Researcher: The target is a peptidase S24/S26A/S26B/S26C domain-containing protein from unclassified Elusimicrobiota, possibly just one domain of it. The site combines hydrophobic strand residues with loops carrying a histidine and several charges.

Target sequence: MFVASEDYNDVGLKLDDRLIKRPAATFFLRAAGSEPDADIKDGDLLIVDRAEPPAPGKVIVAVVHGEMLTRRLPPGWREDDGLEVWGVVTFVIRAP

Starting antibody Fv, numbered sequentially along each chain: VH: EVQLQESGTELVKPGASVKISCKASGYTFTDFAMHWVKQRPEQGLEWIGYILPFNGETKYNEKFKVKATLTADQSSSTAYMQLNSLTSEDSAVYFCKRGPDSKNGKEYWGQGTTLTVSS VL: DIELTQSPSSLSASLGGKVTITCKASQDVKGFLGWYQHKPGKGPRLLIHYADTLQPGIPSRFRGSGSGRDYSFSISNLEGGDIATYYCLQYLNGGTFGGGTKLEIK

Computed backbone of the complex, before any changes:
């Protein structure tokens, strides 16, 4: 007997399985304000992986005097830049 | 209506410890860092550190890393700073400060807690 | 540790005049620099955030500028209420206040 909808329902489509590589290092942050260069809009839900290595072109969350802000790392970015990277934004979830 | 209410003035003896509180109201406590600042007339202002209340993460000025311990209690919306092994050099006014609003950069300060360490 | 060298340590100026205070960082602080006013008996007051952005309610006669390691703060049309000690703060990594500048108005 095969009940396709029950098999798919039991397994389920879990966005966590598709979006979260390292659950223990993953955080969800709500964007306050926009950062156009990083394609971040006010109200976006950010999936941030604190174990993902930063690199040029990635969008990151920096902590600057306790304030979290988003930035796209420039092509010339190096790890000794001085800006403290808190984590890498791996996905953005936005309601239309 | 953001308000930061610090604990009262403290008079303590050398070698003791003290715990200063900062009760926050008028905003979502877990959305902003809480900073602590030391003020003395001849040394000016010194940043001590911050705590992120949402997960308890802290960052300290190296000068204060052993002297101060920052904690936060989400249920009471209160941040704490414990100062250990008090000496006369710890006599100061201590402020808590909420991190700036990302939209307008506005920050809020507690009224200050005067700590006097004397024998 | 990022150090800030604030100059001068004290100033004396006339009502209606202009003063300029400088702050030099030991490394590039990327514009993460603020300016504070501190009067006796009151808490510090943030005047300028992110090197040049005026706080709400602060008059435009206060001005900040600079980038990299070199930052300036000025007050035009000095008033008696401007008597205070002024501090720069870098907040790129941790936090560091400058040594302060005491302003007197004669």
């Amino acid at each position: 007997m095969f009940v396709a909808s029950e098999d798919y329902n039991d397994v389920g489509l879990k966005l966590d399985d598709r979006l979260i590589k390292r659950p223990a290092a993953t955080f969800f942050l709500r964007a306050a304000g926009s950062e156009p260069d990083a394609d971040i809009k006010d109200g976006d839900l950010l999936i941030v992986d604190r174990a993902e290595p930063p690199a040029p072109g990635k969008v990151i969350v920096a902590v600057v005097h306790g304030e979290m802000l988003t930035r796209r790392l420039p092509p010339g970015w190096r790890e000794d830049d001085g800006l403290e990277v808190w984590g890498v934004v791996t996905f953005v979830i936005r309601a239309p | 209506e953001v308000q930061l209410q610090e604990s009262g003035t403290e008079l303590v003896k050398p070698g003791a410890s003290v715990k200063i509180s900062c009760k926050a109201s008028g905003y979502t406590f877990t959305d902003f860092a809480m900073h602590w600042v030391k003020q003395r007339p001849e040394q000016g202002l010194e940043w001590i550190g911050y705590i992120l209340p949402f997960n308890g993460e802290t960052k300290y000025n190296e000068k204060f890393k052993v002297k101060a311990t920052l904690t936060a209690d989400q249920s009471s919306s209160t941040a704490y700073m414990q100062l250990n092994s008090l000496t006369s050099e710890d006599s100061a006014v201590y402020f808590c400060k909420r991190g700036p609003d990302s939209k307008n950069g506005k920050e809020y300060w507690g009224q200050g807690t005067t700590l006097t360490v004397s024998s | 540790d990022i150090e800030l060298t604030q100059s001068p340590s004290s100033l004396s100026a006339s009502l209606g005049g202009k003063v300029t205070i400088t702050c030099k960082a030991s490394q590039d602080v990327k514009g993460f620099l603020g300016w504070y006013q501190h009067k006796p008996g009151k808490g510090p007051r943030l005047l300028i955030h992110y090197a040049d952005t005026l706080q709400p309610g602060i008059p435009s006669r206060f001005r900040g500028s600079g980038s990299g390691r070199d930052y300036s703060f000025s007050i035009s049309n000095l008033e008696g209420g401007d008597i205070a000690t002024y501090y720069c703060l870098q907040y790129l990594n941790g936090g560091t206040f400058g040594g302060g500048t005491k302003l007197e108005i004669k």

Modeller: Every structure here is predicted, and every effect on binding is a computed judgment of the interface, not a measurement.

Researcher: Heavy Lys97 in CDR-H3 hydrogen-bonds to target His65. What does histidine in its place do?

Modeller: Predicted binding is about the same, so the starting design stays. The histidine only grazes His65, suggesting that the hydrogen bond adds little.

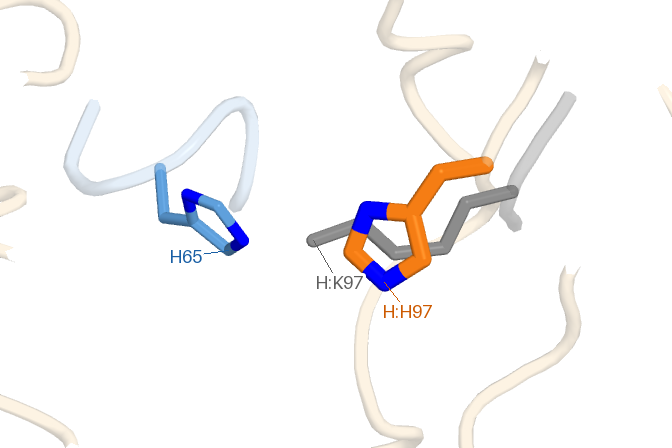
Histidine (new, orange) in place of heavy Lys97 (old, gray), with target His65 (blue). Here and below, any dashes link polar atoms that lie close in one sampled model; the text counts only contacts that most of the models share.

Researcher: What about phenylalanine in place of heavy Asn55, with glutamine in place of light Lys30? Asn55 in CDR-H2 brushes target Phe27 and Trp86; Lys30 in CDR-L1 forms a salt bridge with target Asp81.

Modeller: The pair is computed to be favorable and carries forward. Phe55 lies against target Phe27, Met68 and Trp86, taking over the latter two from heavy Phe54. Gln30 hydrogen-bonds to Asp81's side chain and backbone. A ring plausibly suits that hydrophobic patch, but either mutation could be responsible.

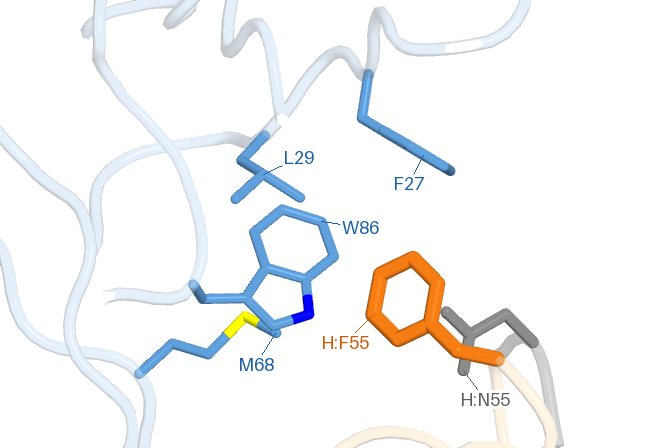
Phenylalanine in place of heavy Asn55, with target Phe27, Leu29, Met68 and Trp86.

Researcher: And phenylalanine in place of light Leu89, a CDR-L3 residue that just reaches target His65?

Modeller: It is predicted to be harmless but no improvement, and is not kept. The ring rests against His65, apparently to little effect.

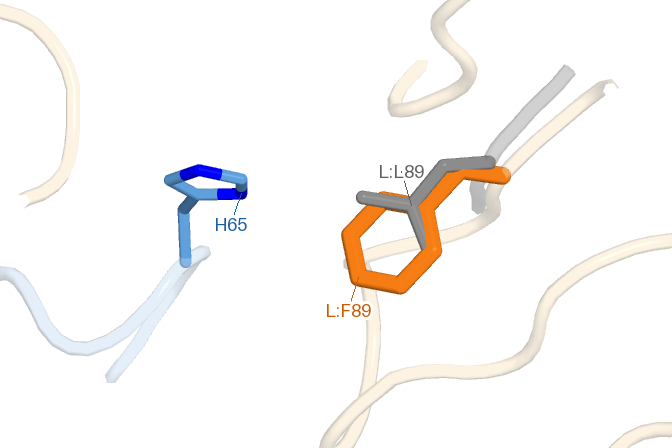
Phenylalanine in place of light Leu89, with target His65.

Researcher: Consider phenylalanine in place of heavy Tyr50, leucine in place of heavy Pro100 and tryptophan in place of light Tyr91. Tyr50 contacts target Val63 and hydrogen-bonds to target Glu84, Pro100 meets target His65, and Tyr91 covers target Val64 and His65.

Modeller: Predicted binding is far weaker than for the best design so far, with no reliable placement on the target. The lost hydroxyl or crowding around His65 might contribute.

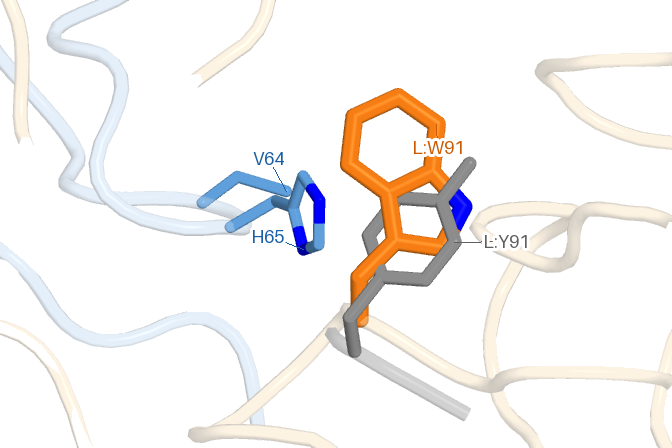
Tryptophan in place of light Tyr91, with target Val64 and His65.

Researcher: Another mutant has tyrosine in place of heavy Ala33, tryptophan in place of heavy Phe55 and tyrosine in place of light Leu92. Ala33 touches target Gly66 and shares a backbone hydrogen bond with it, Phe55 covers the hydrophobic patch, and Leu92 meets target Gly82 and Leu83.

Modeller: It is computed to be highly unfavorable, and its docking is uncertain. All three side chains grow at existing contacts, so overcrowding is plausible.

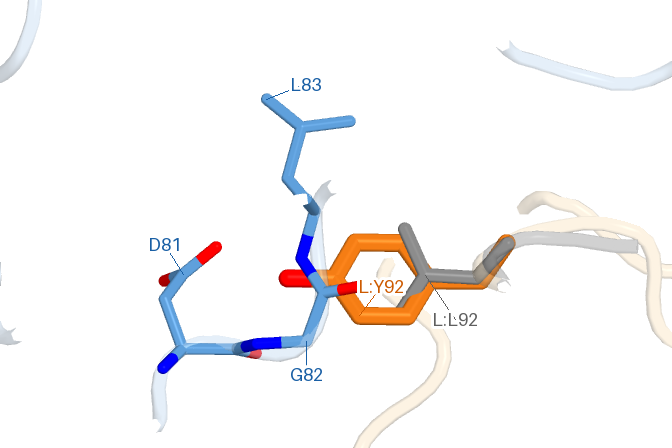
Tyrosine in place of light Leu92, overlaid on the earlier pose, with target Asp81, Gly82 and Leu83.

Researcher: Heavy Glu57 in CDR-H2 forms a salt bridge with target Arg50 and a hydrogen bond with target Trp86. How does glutamine fare in its place?

Modeller: It is predicted to diminish binding sharply, leaving no dependable pose. Glutamine keeps the size but removes the charge, so the pairing with Arg50 probably matters greatly.

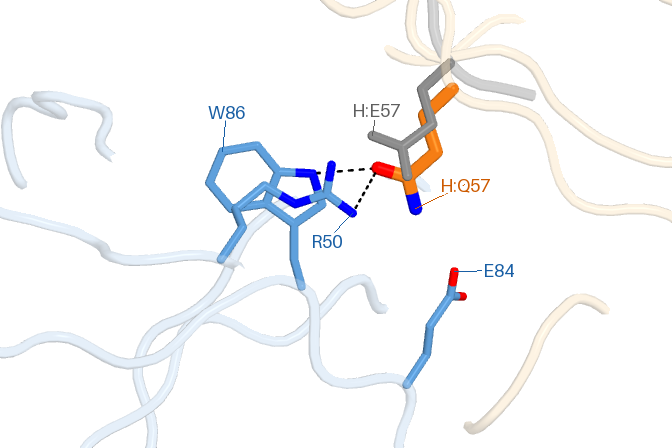
Glutamine in place of heavy Glu57, with target Arg50, Glu84 and Trp86.

Researcher: What of phenylalanine in place of nearby heavy Lys59, which lies against target Glu84?

Modeller: This mutant is expected to be a weaker binder. The ring scarcely reaches Glu84, and light Gln30 loses its bond to the target Asp81 backbone, though light Asn93 gains packing against target Gly82. A positive side chain likely suits this acidic neighborhood better.

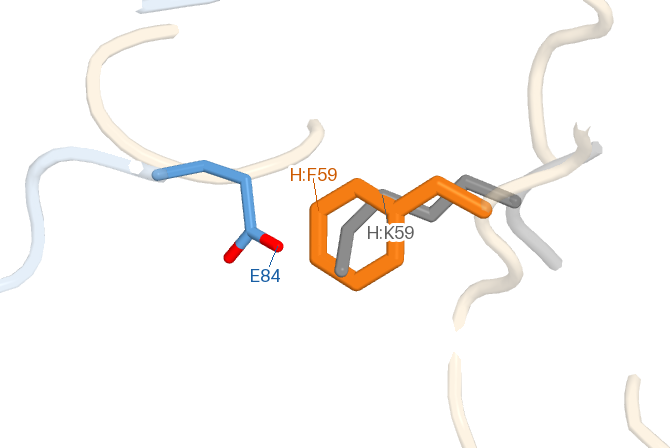
Phenylalanine in place of heavy Lys59, with target Glu84.

Researcher: Take leucine in place of heavy Tyr50, tyrosine in place of heavy Leu52 and asparagine in place of light Tyr91. The original tyrosines together contact target Val63, Val64, His65 and Glu84; Leu52 skims target Gly66, Met68 and Trp86.

Modeller: The combination is predicted to be very harmful. No convincing complex emerges, perhaps because two rings are lost from the site's center.

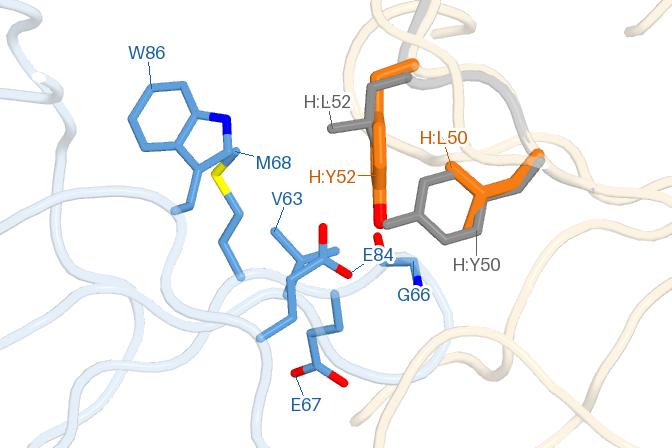
Tyrosine in place of heavy Leu52 and leucine in place of heavy Tyr50, overlaid on the earlier pose, with target Val63, Gly66, Met68, Glu84 and Trp86.

Researcher: How about asparagine in place of heavy Phe55, tyrosine in place of light Leu92 and lysine in place of light Asn93? Phe55 covers the hydrophobic patch, Leu92 meets target Gly82 and Leu83, and Asn93 hydrogen-bonds to Gly82's backbone.

Modeller: Predicted binding is much weaker, and the pose is unresolved. The mutant may loosen its hold on both the patch and the Gly82 loop.

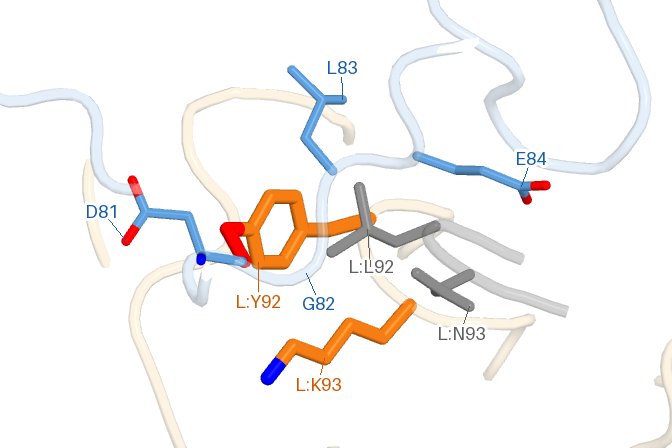
Tyrosine in place of light Leu92 and lysine in place of light Asn93, with target Asp81 through Glu84.

Researcher: And glycine in place of both heavy Tyr50, which contacts target Val63 and Glu84, and heavy Pro100, which contacts target His65?

Modeller: That is computed to be strongly unfavorable, without a trustworthy pose. Glycines remove packing surface and add flexibility, either of which could explain it.

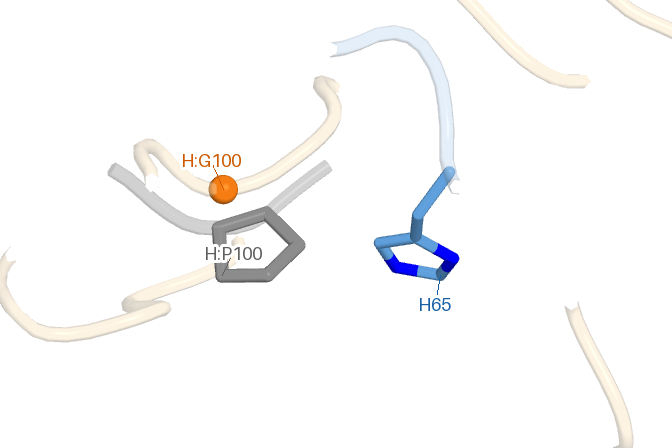
Glycine in place of heavy Pro100, overlaid on the earlier pose, with target His65.

Researcher: What does arginine in place of light Leu92 do alone, where the leucine meets target Gly82 and Leu83?

Modeller: It is predicted to diminish binding greatly, and no clear docking remains. Despite the acids nearby, this spot seems to prefer a compact hydrophobic side chain to a long charged one.

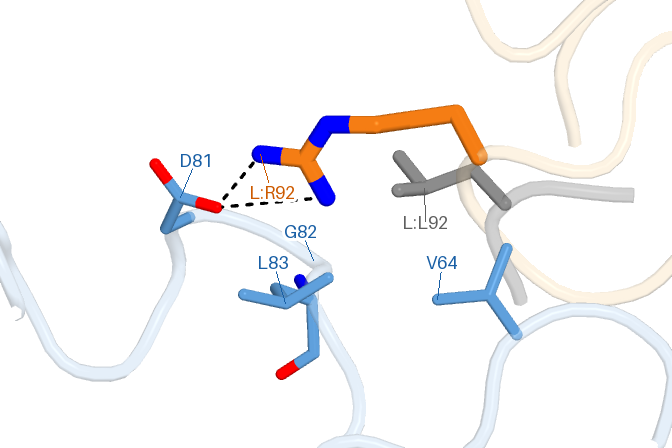
Arginine in place of light Leu92, with target Val64, Asp81, Gly82 and Leu83.

Researcher: Consider valine in place of heavy Tyr50, threonine in place of light Tyr91 and isoleucine in place of light Leu92. The originals together contact target Val63 through His65 and Gly82 through Glu84.

Modeller: The mutant is expected to be a far weaker binder. Its placement is uncertain; small branched residues may be unable to fill the tyrosines' space.

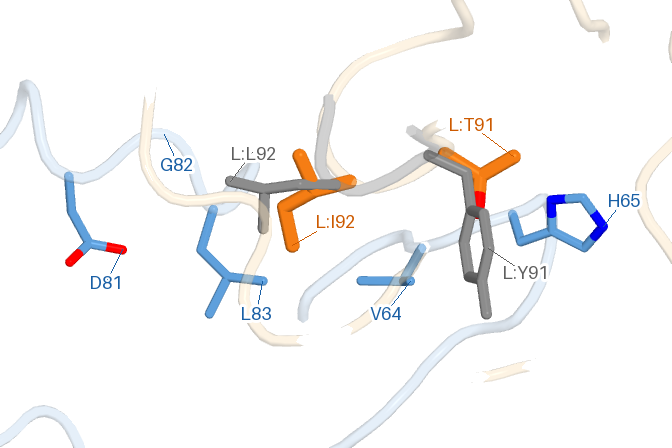
Isoleucine in place of light Leu92 and threonine in place of light Tyr91, overlaid on the earlier pose, with target Val64, His65, Gly82 and Leu83.

Researcher: What about phenylalanine in place of heavy Pro100, with isoleucine in place of both light Leu92 and light Gly94? Pro100 meets target His65, Leu92 meets target Gly82 and Leu83, and Gly94 has no consistent contact.

Modeller: Together they are predicted to boost binding, and all three join the best design so far. Phe100 grazes target Glu67, Ile92 rests on Gly82, and Ile94 brushes His65. Heavy Trp47 and Tyr50 gain packing against His65, and heavy Lys103 against target Ala32, while heavy Lys59 loses its packing against target Glu84. The benefit may come indirectly, from a snugger fit around His65.

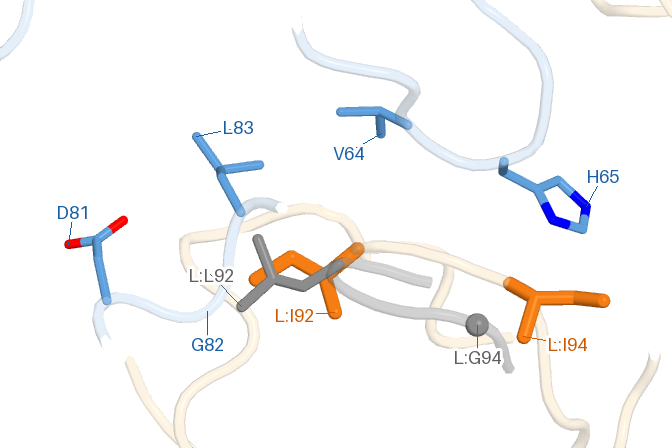
Isoleucine in place of light Leu92 and Gly94, with target Val64, His65, Gly82 and Leu83.

Researcher: Now take asparagine in place of heavy Phe55, serine in place of light Gln30 and glycine in place of light Ile94. The current residues respectively cover the hydrophobic patch, hydrogen-bond to target Asp81 and brush target His65.

Modeller: Predicted binding is far weaker. Asn55 only skims target Arg50 and Trp86, Ser30 has no stable contact, and Gly94 grazes target Glu84. The pose shifts: heavy Phe54 regains target Met68 and Trp86, but heavy His35 and Trp47 lose His65. The replaced residues may collectively keep the center aligned.

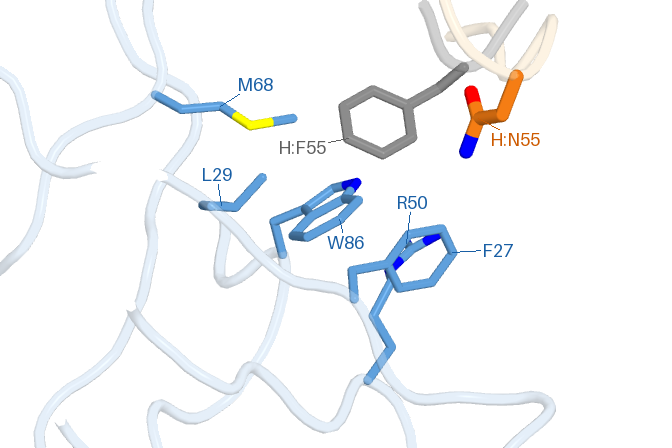
Asparagine in place of heavy Phe55, with target Phe27, Leu29, Arg50, Met68 and Trp86.

Researcher: Heavy Asp101 in CDR-H3 has no consistent target contact. What happens with leucine in its place?

Modeller: The mutation is predicted to be helpful and is kept. The backbones of heavy Leu101 and Phe100 hydrogen-bond to target Glu67. Phe100 also settles against target His65 and heavy Leu52 against target Val63, while heavy Lys103 leaves target Ala32. Removing a negative charge probably lets the loop approach Glu67.

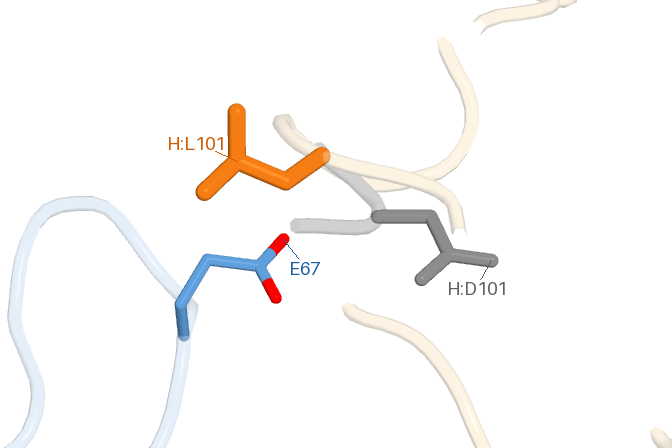
Leucine in place of heavy Asp101, with target Glu67.

Researcher: In the light chain, what of lysine in place of Tyr50, leucine in place of Tyr91 and leucine in place of Asn93? Tyr50 grazes target Arg71, and Tyr91 covers target Val64 and His65. Asn93 hydrogen-bonds to the backbones of target His65 and Gly82 and touches target Glu84.

Modeller: They are computed to be very unfavorable. Lys50 makes no lasting contact, Leu91 keeps only His65, and Leu93 retains just a backbone hydrogen bond to His65. Light Phe32 also loses target Leu83, and heavy Leu52 loses target Val63. Lost aromatic packing and polar bonding may both contribute.

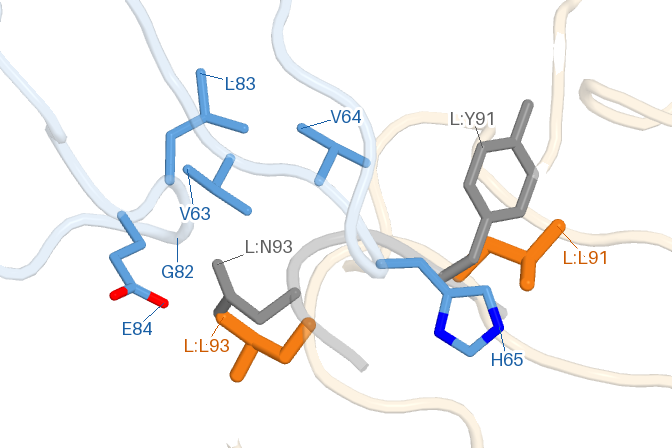
Leucine in place of light Asn93 and Tyr91, with target Val63 through His65 and Gly82 through Glu84.

Researcher: And glutamine in place of light Gly95, whose backbone hydrogen-bonds to target His65?

Modeller: That is predicted to be severely harmful, with no credible pose. CDR-L3 may need glycine's small size or backbone freedom here.

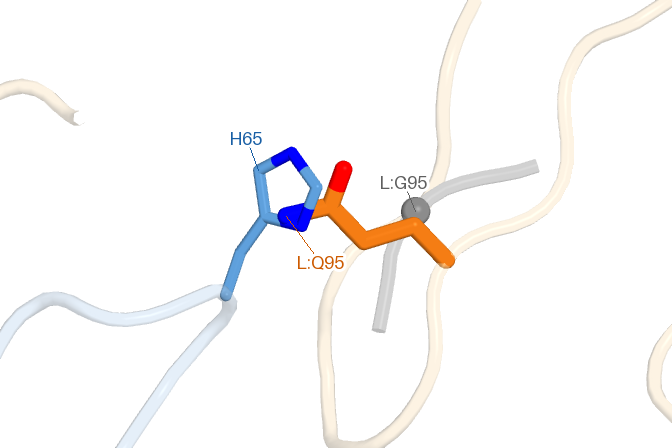
Glutamine in place of light Gly95, overlaid on the earlier pose, with target His65.

Researcher: How about lysine in place of light Gly31, a CDR-L1 residue without a stable target contact?

Modeller: Predicted binding is essentially unchanged, and the mutation is not kept. Lysine finds no steady partner either, which likely explains it.

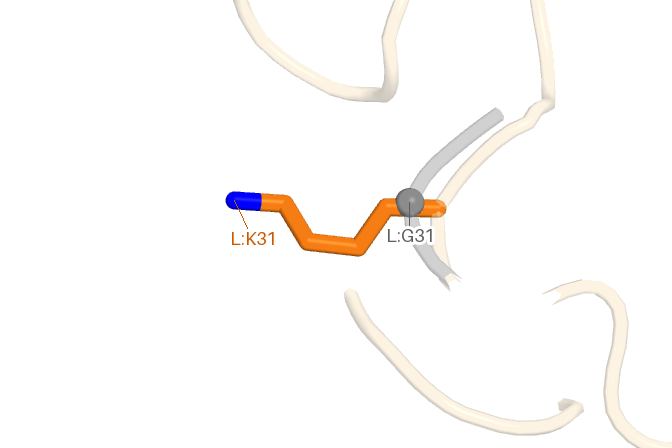
Lysine in place of light Gly31, with no target residue close enough to draw.

Researcher: Which design is best overall?

Modeller: The one carrying heavy Phe55, Phe100 and Leu101 with light Gln30, Ile92 and Ile94. It is expected to be a far stronger binder than the start, and its interface is predicted with moderate confidence.

Its sequence: VH: EVQLQESGTELVKPGASVKISCKASGYTFTDFAMHWVKQRPEQGLEWIGYILPFFGETKYNEKFKVKATLTADQSSSTAYMQLNSLTSEDSAVYFCKRGFLSKNGKEYWGQGTTLTVSS VL: DIELTQSPSSLSASLGGKVTITCKASQDVQGFLGWYQHKPGKGPRLLIHYADTLQPGIPSRFRGSGSGRDYSFSISNLEGGDIATYYCLQYINIGTFGGGTKLEIK

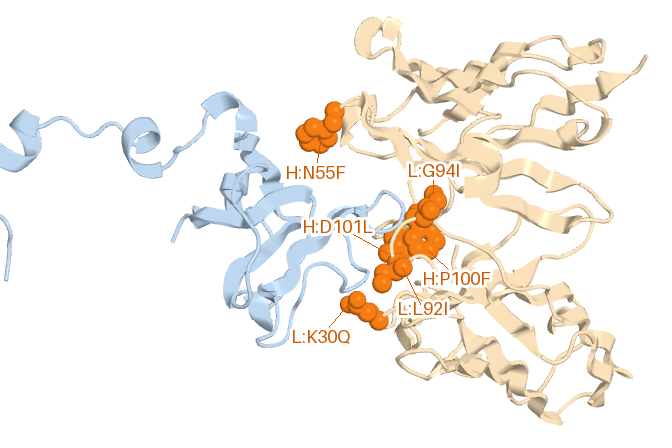
The final complex, with the target pale blue, the binder pale orange and side chains that differ from the start as orange spheres.

Researcher: What does this target want from a binder?

Modeller: The predictions favor enclosing target His65 with rings: heavy His35, Trp47, Tyr50 and Phe100, and light Tyr91. They favor phenylalanine at heavy 55 over the hydrophobic patch, leucine or isoleucine at light 92 by the target's Gly82 loop, and amides at light 30 and 93 to hydrogen-bond with that loop, though much of this rests on combined mutations.

Single mutations support an acid at heavy 57 facing target Arg50, lysine at heavy 59 facing target Glu84, uncharged leucine rather than aspartate at heavy 101 near target Glu67, and glycine at light 95. The predictions argue against neutralizing heavy Glu57, putting arginine at light 92 or enlarging light Gly95. They also favor keeping heavy Tyr50 and light Tyr91, since every combination replacing either is computed to bind far more weakly.